# Shaping a minibinder against a DUF2971 protein

The target is a DUF2971 domain-containing protein from Gammaproteobacteria: MYLFIGDGLSENVKVCRYFSFEAFINLIETQMLTFTKVSNWEDPWENELSRYKLKTKDGLEDPQYGADRYFFGQCWTQKIESDAMWRIYSPNLSGVKIQTKIGKLNSILNARALGVEKVVYFSHWKEMFDLLSDDKSRYQTVKYKRDSFSHEEEVRFIVHPQDILDGNDYHERSHINLPIDIAEFIEAIEIDPRAPLWIENMLKTYAGRAIPRVSVTKSALYQPNTEFQVVREYVPVDPQL

The starting binder has 70 residues: SDEKEEKVDYFLKKYKKLRNSDEFNPELQKYVILMAILFHAYQQTDDEDEKEEIIDLLEDVVEEVDKALQ

Modelled complex:
């Protein structure tokens, strides 16, 4: 398999993704990464290019090139810790954050090629036009987003059906599952910082049996900063002259 | 004016021809998207100088398409 690594990324870059409890169990039990069709992503800001429509005398014209309707993706982030992401993807306090390195994607099976693209953020059409004009990526149509989302620091894993070994019928599917060696792929697991102790213990026991070499810890997002405690201590009593 | 709209209509016909291709071709996909950006920008602006700039860029993109199809 060939891994197309986009600008600003390398095999050693760490990325993470938030999983609900159900999604995490599914990943571990099936050992498959699930890629969803990018054209079906409901957030109008996640794929700005696919949302442009042209008004003409004959009505609305879809400007989207047809081939970009077939890209499948999965969204990760370089942002290591985010309160907002925990609240969105772990509303029941039982989700996890999985960390990997981009080079670990080489363990994916059943694909000839896979892309990893840092999302490029823009504010005005001239900026997007100039950026895209110089873009040499084969995944260029599915990596641009308005800059109001730049705080996400999004990294996309992208596959085209032509690069899947059995891919001809994937044009009609909403998702693709690609096998992966989860013991090689997963570098660390963090449990929701709000998780009750019984949830934390259950997840640690489950992951410890399934992938025993992977670190499983509760997120420290809400832990107090101990540096302030040290600064507030009294000046020690000086012993002697 | 009517000249700007006639040019835009001509470029729209080029775009429709490219859009209907079923072949996965990253170079043509780029040009289709560049044209789509420009058509959208043309519809959104009331500035006649910006409209003229967009038409000039559309012409440049169409020239690159014609080169790529040879």
């Amino acid at each position: 398999m060939y891994l197309f690594i986009g600008d600003g990324l390398s095999e050693n870059v760490k990325v993470c993704r938030y999983f609900s409890f159900e999604a995490f169990i599914n990943l571990i039990e099936t050992q498959m990464l699930t890629f969803t069709k990018v054209s079906n992503w409901e957030d109008p800001w996640e794929n700005e290019l696919s949302r442009y429509k042209l008004k003409t005398k004959d009505g609305l014209e879809d400007p989207q090139y047809g081939a970009d309707r077939y890209f499948f993706g999965q969204c990760w982030t370089q942002k290591i810790e985010s309160d907002a992401m925990w609240r969105i993807y772990s509303p029941n306090l039982s989700g996890v954050k999985i960390q990997t390195k981009i080079g670990k994607l080489n363990s994916i099976l059943n694909a000839r090629a896979l892309g990893v693209e840092k999302v490029v953020y823009f504010s005005h059409w001239k900026e997007m036009f100039d950026l895209l004009s110089d873009d040499k990526s084969r995944y260029q149509t599915v990596k641009y987003k308005r800059d109001s989302f730049s705080h996400e620091e999004e990294v996309r894993f992208i596959v085209h059906p032509q690069d899947i070994l059995d891919g001809n019928d994937y044009h009609e599917r909403s998702h693709i599952n690609l096998p992966i060696d989860i013991a090689e792929f997963i570098e660390a697991i963090e449990i929701d910082p709000r998780a009750p102790l019984w949830i934390e213990n259950m997840l640690k026991t489950y992951a410890g049996r399934a992938i025993p070499r992977v670190s499983v810890t509760k997120s420290a997002l809400y832990q107090p900063n101990t540096e302030f405690q040290v600064v507030r201590e009294y000046v020690p009593v000086d012993p002697q002259l | 004016s009517d000249e700007k709209e006639e040019k835009v209509d001509y470029f729209l016909k080029k775009y429709k021809k490219l859009r209907n291709s079923d072949e996965f071709n990253p170079e043509l996909q780029k040009y289709v998207i560049l044209m789509a950006i420009l058509f959208h920008a043309y519809q959104q602006t009331d500035d006649e100088d910006e409209k003229e700039e967009i038409i000039d860029l559309l012409e440049d993109v169409v020239e690159e398409v014609d080169k790529a199809l040879q």

The site includes a hydrophobic helical face (target W125, F129 and L132), a long stretch from target L49 to F71, and loops around target Q140 and H160. Binder helices 2 and 3 cover the helical face, while helix 1 lies along the long stretch. All structures and binding effects described here are predicted by computation rather than measured in a laboratory.

## Along the target's long stretch

Variant 1 swaps F to W at position 39 and H to Y at position 40, and predicted affinity comes out flat. On helix 2, W39 keeps target L54 and reaches K55, while Y40 keeps target Y52, adds L49 and hydrogen-bonds to E48. Binder Q43 loses target L54, which may offset these gains. The start remains the running best.

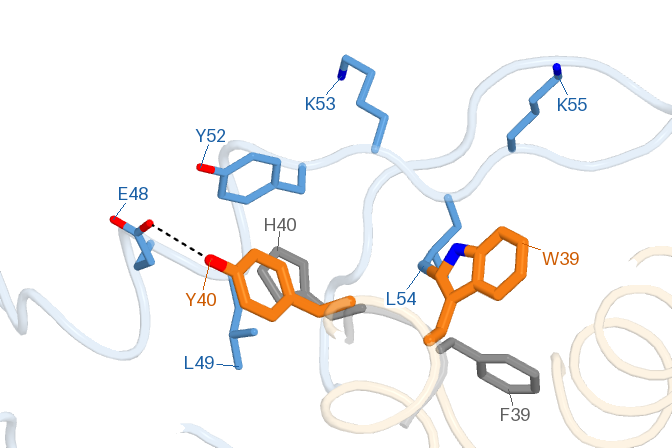
F to W at 39 and H to Y at 40, with old side chains gray, new ones orange, and target residues including E48, Y52 and L54 blue. Each close-up shows one of several predicted models, with close polar atoms joined by dashes; the text follows the consensus of the predictions, so the two can differ.

Variant 2, D to L at position 9, likely makes the binder neither tighter nor looser than the running best. This helix 1 residue goes from grazing target K57 to grazing D58 as the pose shifts. Such a charged edge probably offers leucine little to bury against, and the swap is not kept.

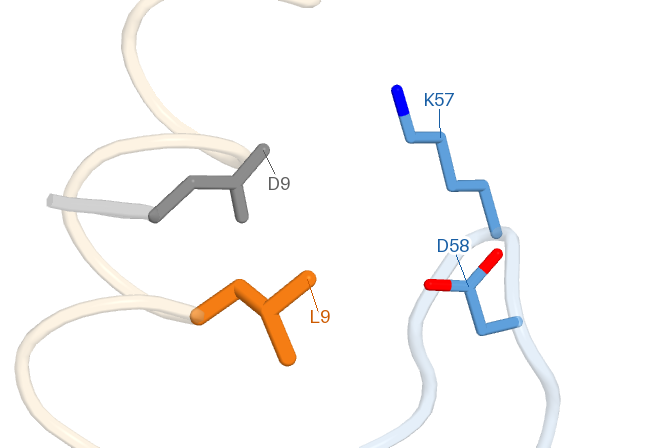
D to L at 9, beside target K57 and D58.

## The binder's loop and flanking helices

Variant 3 swaps K to E at position 16, S to F at 21 and E to I at 53. As a result, predicted affinity decreases sharply. Beforehand, binder K16 and E53 form salt bridges with target E61 and K126, and S21 skims target Y65. The variant has no reliable pose, so blaming the broken charge pairs is only an inference.

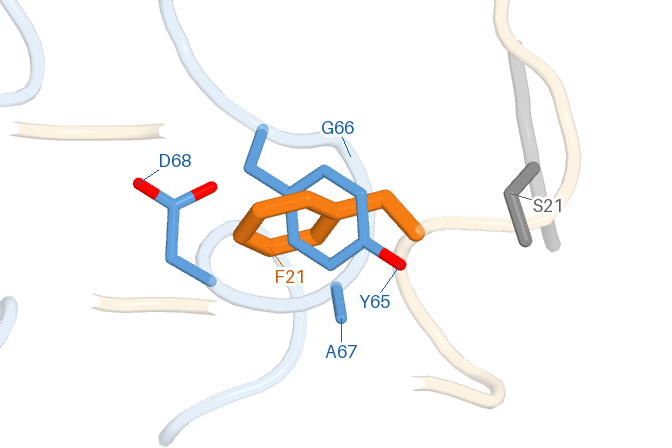
S to F at 21, laid onto the earlier pose near target Y65 to D68.

For variant 4, Y to M at position 15 and K to E at position 30, the affinity prediction is far down. Binder Y15 originally rests against target P63 and bonds to its backbone, while K30 bonds to the backbone of target S133 and D135. Neither new side chain can donate such hydrogen bonds, but no trustworthy pose emerges to show which loss matters.

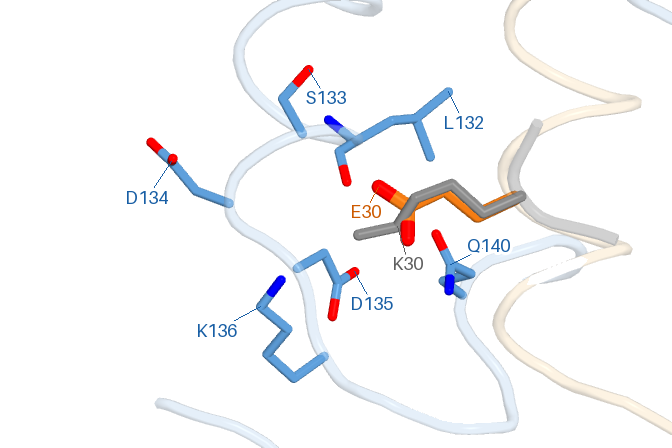
K to E at 30, near target S133, D135 and Q140.

Variant 5 combines F to T at position 24, N to F at 25 and L to F at 38, likely making a much looser binder. In the running best, loop residue F24 nestles against target F71, H160 and Q162, N25 brushes target Y65, and L38 meets target W125 and F129. Losing the loop's ring or crowding the helical face could be responsible, though the new pose is too uncertain to tell.

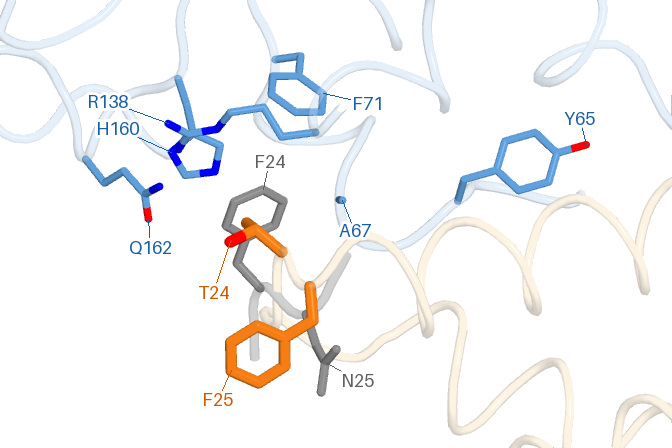
F to T at 24 and N to F at 25, with target Y65, F71, H160 and Q162.

With variant 6, L to S at position 18, computed affinity holds. Leucine on helix 1 only grazes target Y65, and serine makes no lasting contact, so little seems at stake. Binder D9 gains a salt bridge to target K57, yet the start is still the running best.

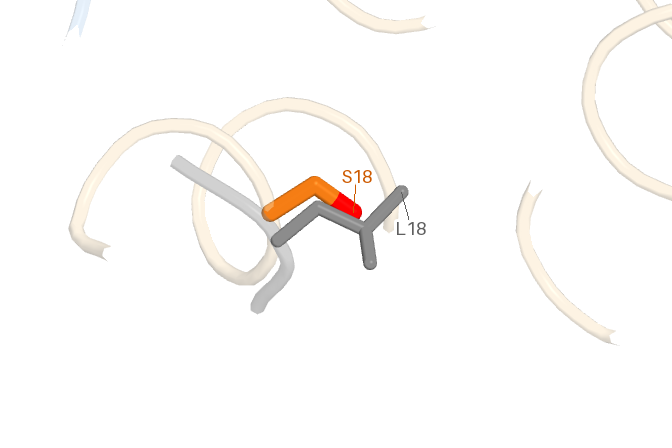
L to S at 18, with no target residue near enough to draw.

## Around target Y65 and L132

Variant 7 swaps N to E at position 20, A to Q at 36 and L to A at 38, and predicted affinity is up. Position 20 stays out of steady contact. On helix 2, A36 hardly reaches target Y52 and P63, whereas Q36 lies against Y65. A38 gives up leucine's packing on target W125 and F129, only brushing the latter. Glutamine's reach may help, but no swap is tested alone. All three enter the running best.

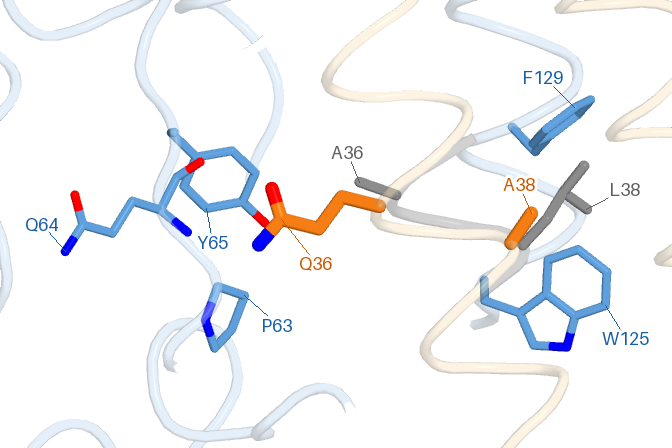
A to Q at 36 and L to A at 38, with target Y65, W125 and F129.

Variant 8, K to S at position 30 and Q to Y at position 36, is expected to bind far more loosely than the running best. S30 retains target Q140 but loses L132 and the backbone bonds to S133 and D135. Y36 trades target Y65 for L49 and P63. Serine is probably too short to replace lysine, though the tyrosine may also cost something.

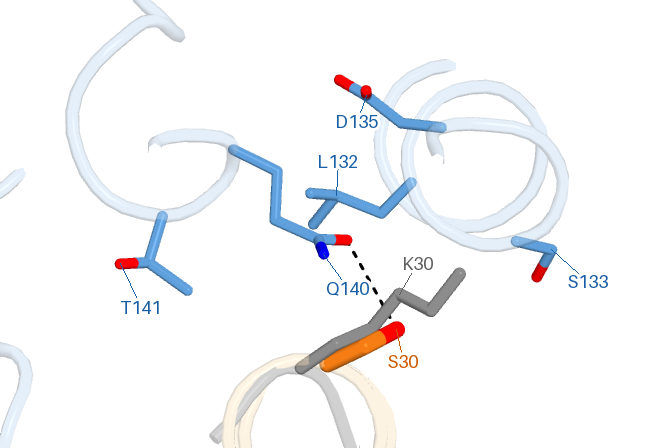
K to S at 30, with target L132, S133, D135 and Q140.

After R to K at position 19 in variant 9, modelled affinity holds. On helix 1, arginine now only skirts target D62, Q64 and G66. Lysine forms a salt bridge with target E61, bonds to the D62 backbone and leans on Q64. These added contacts do not explain the level result, and arginine stays.

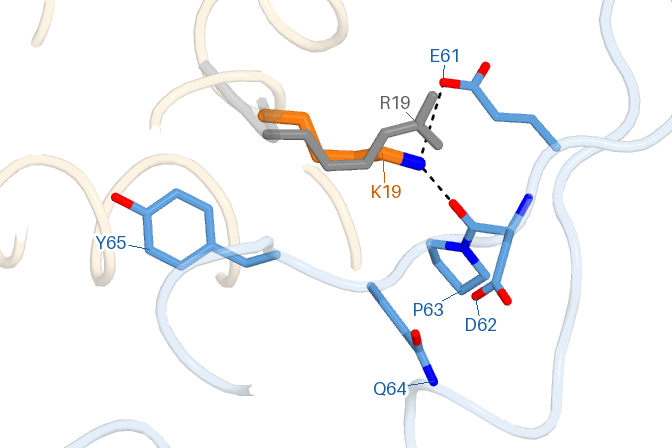
R to K at 19, near target E61, D62 and Q64.

For variant 10, F to M at position 24 and L to V at position 34, predicted affinity is steeply down. Binder F24 normally sits against target F71, H160 and Q162, and L34 against target F129, L132 and S133. No dependable pose results. Both replacements remain hydrophobic, which suggests that shape matters at one or both sites.

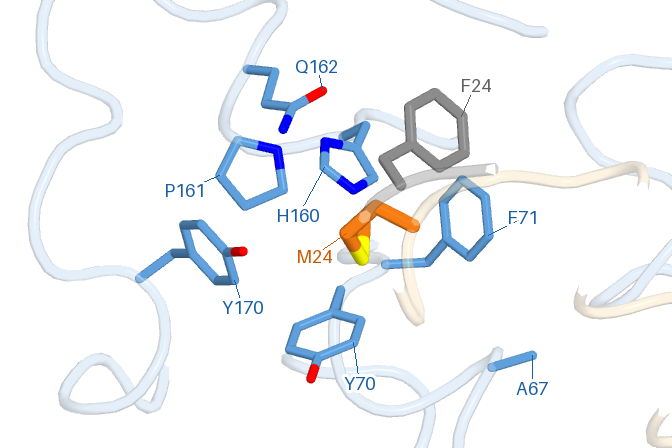
F to M at 24, laid onto the earlier pose near target F71, H160 and Q162.

Variant 11, K to T at position 30, likely makes a looser binder than the running best. Threonine hydrogen-bonds to target Q140 but loses lysine's packing and its bonds to the target backbone at S133 and D135. This isolated swap suggests that a long, positive side chain suits those backbone carbonyls, consistent with the glutamate and serine variants.

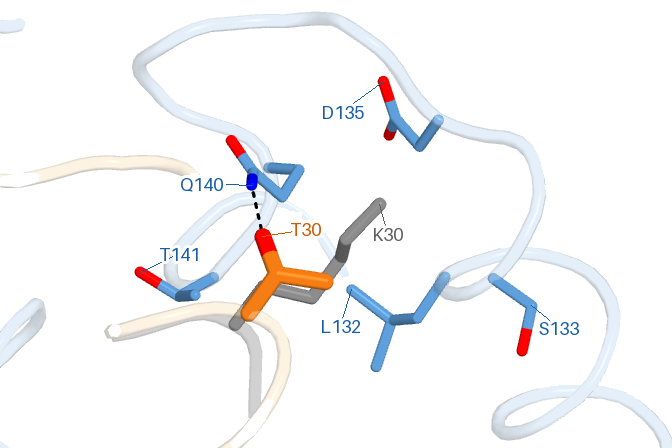
K to T at 30, with target S133, D135 and Q140.

Variant 12 swaps R to F at position 19 and V to A at position 32, and predicted affinity increases as a result. F19 settles against target Q64 and Y65, where arginine makes only glancing contact. Position 32 has no steady target partner before or after. The ring is a plausible contributor, but the two effects cannot be separated. Both swaps carry forward.

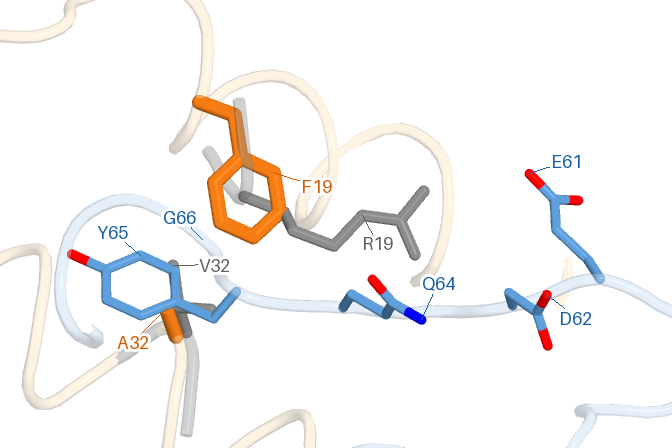
R to F at 19 and V to A at 32, with target Q64, Y65 and G66.

For variant 13, I to A at position 33, the affinity prediction is up. Isoleucine on helix 2 touches target Y65, L132 and T141, while alanine keeps only L132. Binder Y15 gains packing on target L54 and Y65 and moves its backbone partner from Q64 to Y65, although binder K16 loses its salt bridge to target E61. The smaller residue may let the target's loop settle more closely. This becomes the running best.

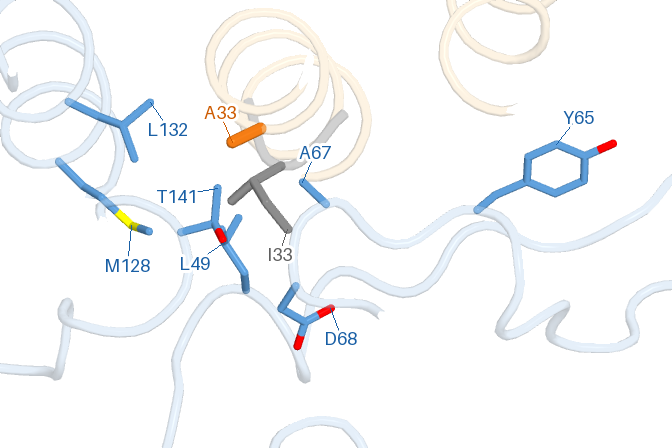
I to A at 33, among target Y65, L132 and T141.

## Beside target R69

Variant 14, F to Q at position 19, likely leaves the binder neither tighter nor looser. The ring's packing along target Y65, G66, A67 and R69 gives way to hydrogen bonds with the Y65 and G66 backbone, and the binder's backbone bond to target R69 persists. Polar contacts apparently compensate for the packing. F19 stays.

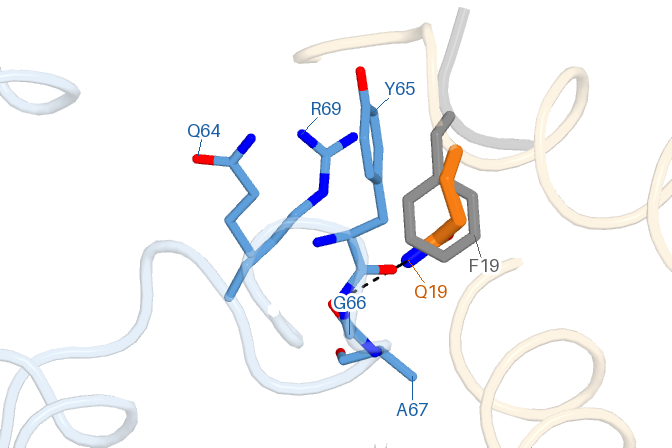
F to Q at 19, beside target Y65, G66 and R69.

Variant 15 swaps K to A at position 16, D to Y at 22 and L to Y at 34. Computed affinity decreases greatly. A16 still touches target Y65, and Y34 keeps leucine's partners while bonding to the target S133 backbone. In the loop, Y22 reaches target H171 and E172 but forfeits aspartate's salt bridge to R69 and bonds to Y70 and Q162. Binder Y15 also loses target L54 and Y65. These losses may outweigh the gains, and none of the swaps is kept.

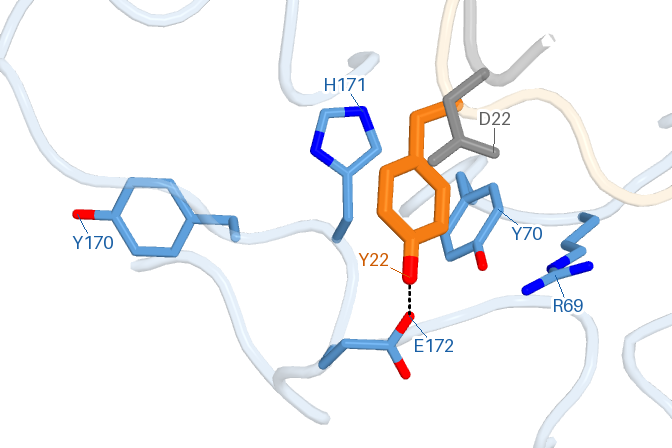
D to Y at 22, with target R69, Y70, H171 and E172.

## The whole interface

The overall best is variant 13, predicted to bind far more tightly than the start: SDEKEEKVDYFLKKYKKLFESDEFNPELQKYAALMQIAFHAYQQTDDEDEKEEIIDLLEDVVEEVDKALQ

It carries forward binder F19, E20, A32, A33, Q36 and A38.

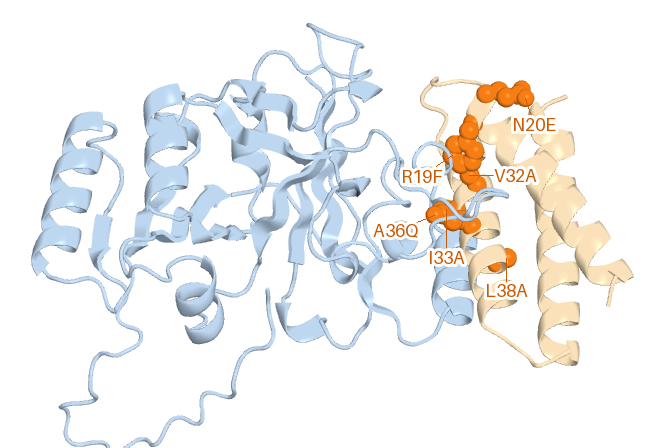
The final complex, with the target pale blue, the binder pale orange, and side chains that differ from the start as orange spheres.

The predictions favor a hydrophobic binder surface of L34, I37, A41, I54, L57 and V61 over the target's W125 and F129 face, although of these only position 34 is varied. Single swaps give the firmest guidance: a long, positive lysine at 30 to reach the target backbone, and a small alanine rather than isoleucine at 33. Position 19 accepts either phenylalanine for packing or glutamine for hydrogen bonding.

Grouped swaps more tentatively favor aromatic Y15 and F24, acidic D22 facing target R69, leucine at 34 and polar Q36 against the target's long stretch. The predictions discourage shortening binder K30 and, less certainly, reversing interface charges or removing the F24 ring. Extra bulk at 39 and 40 brings no predicted benefit, so a side chain is better chosen for its fit than for the contacts it adds.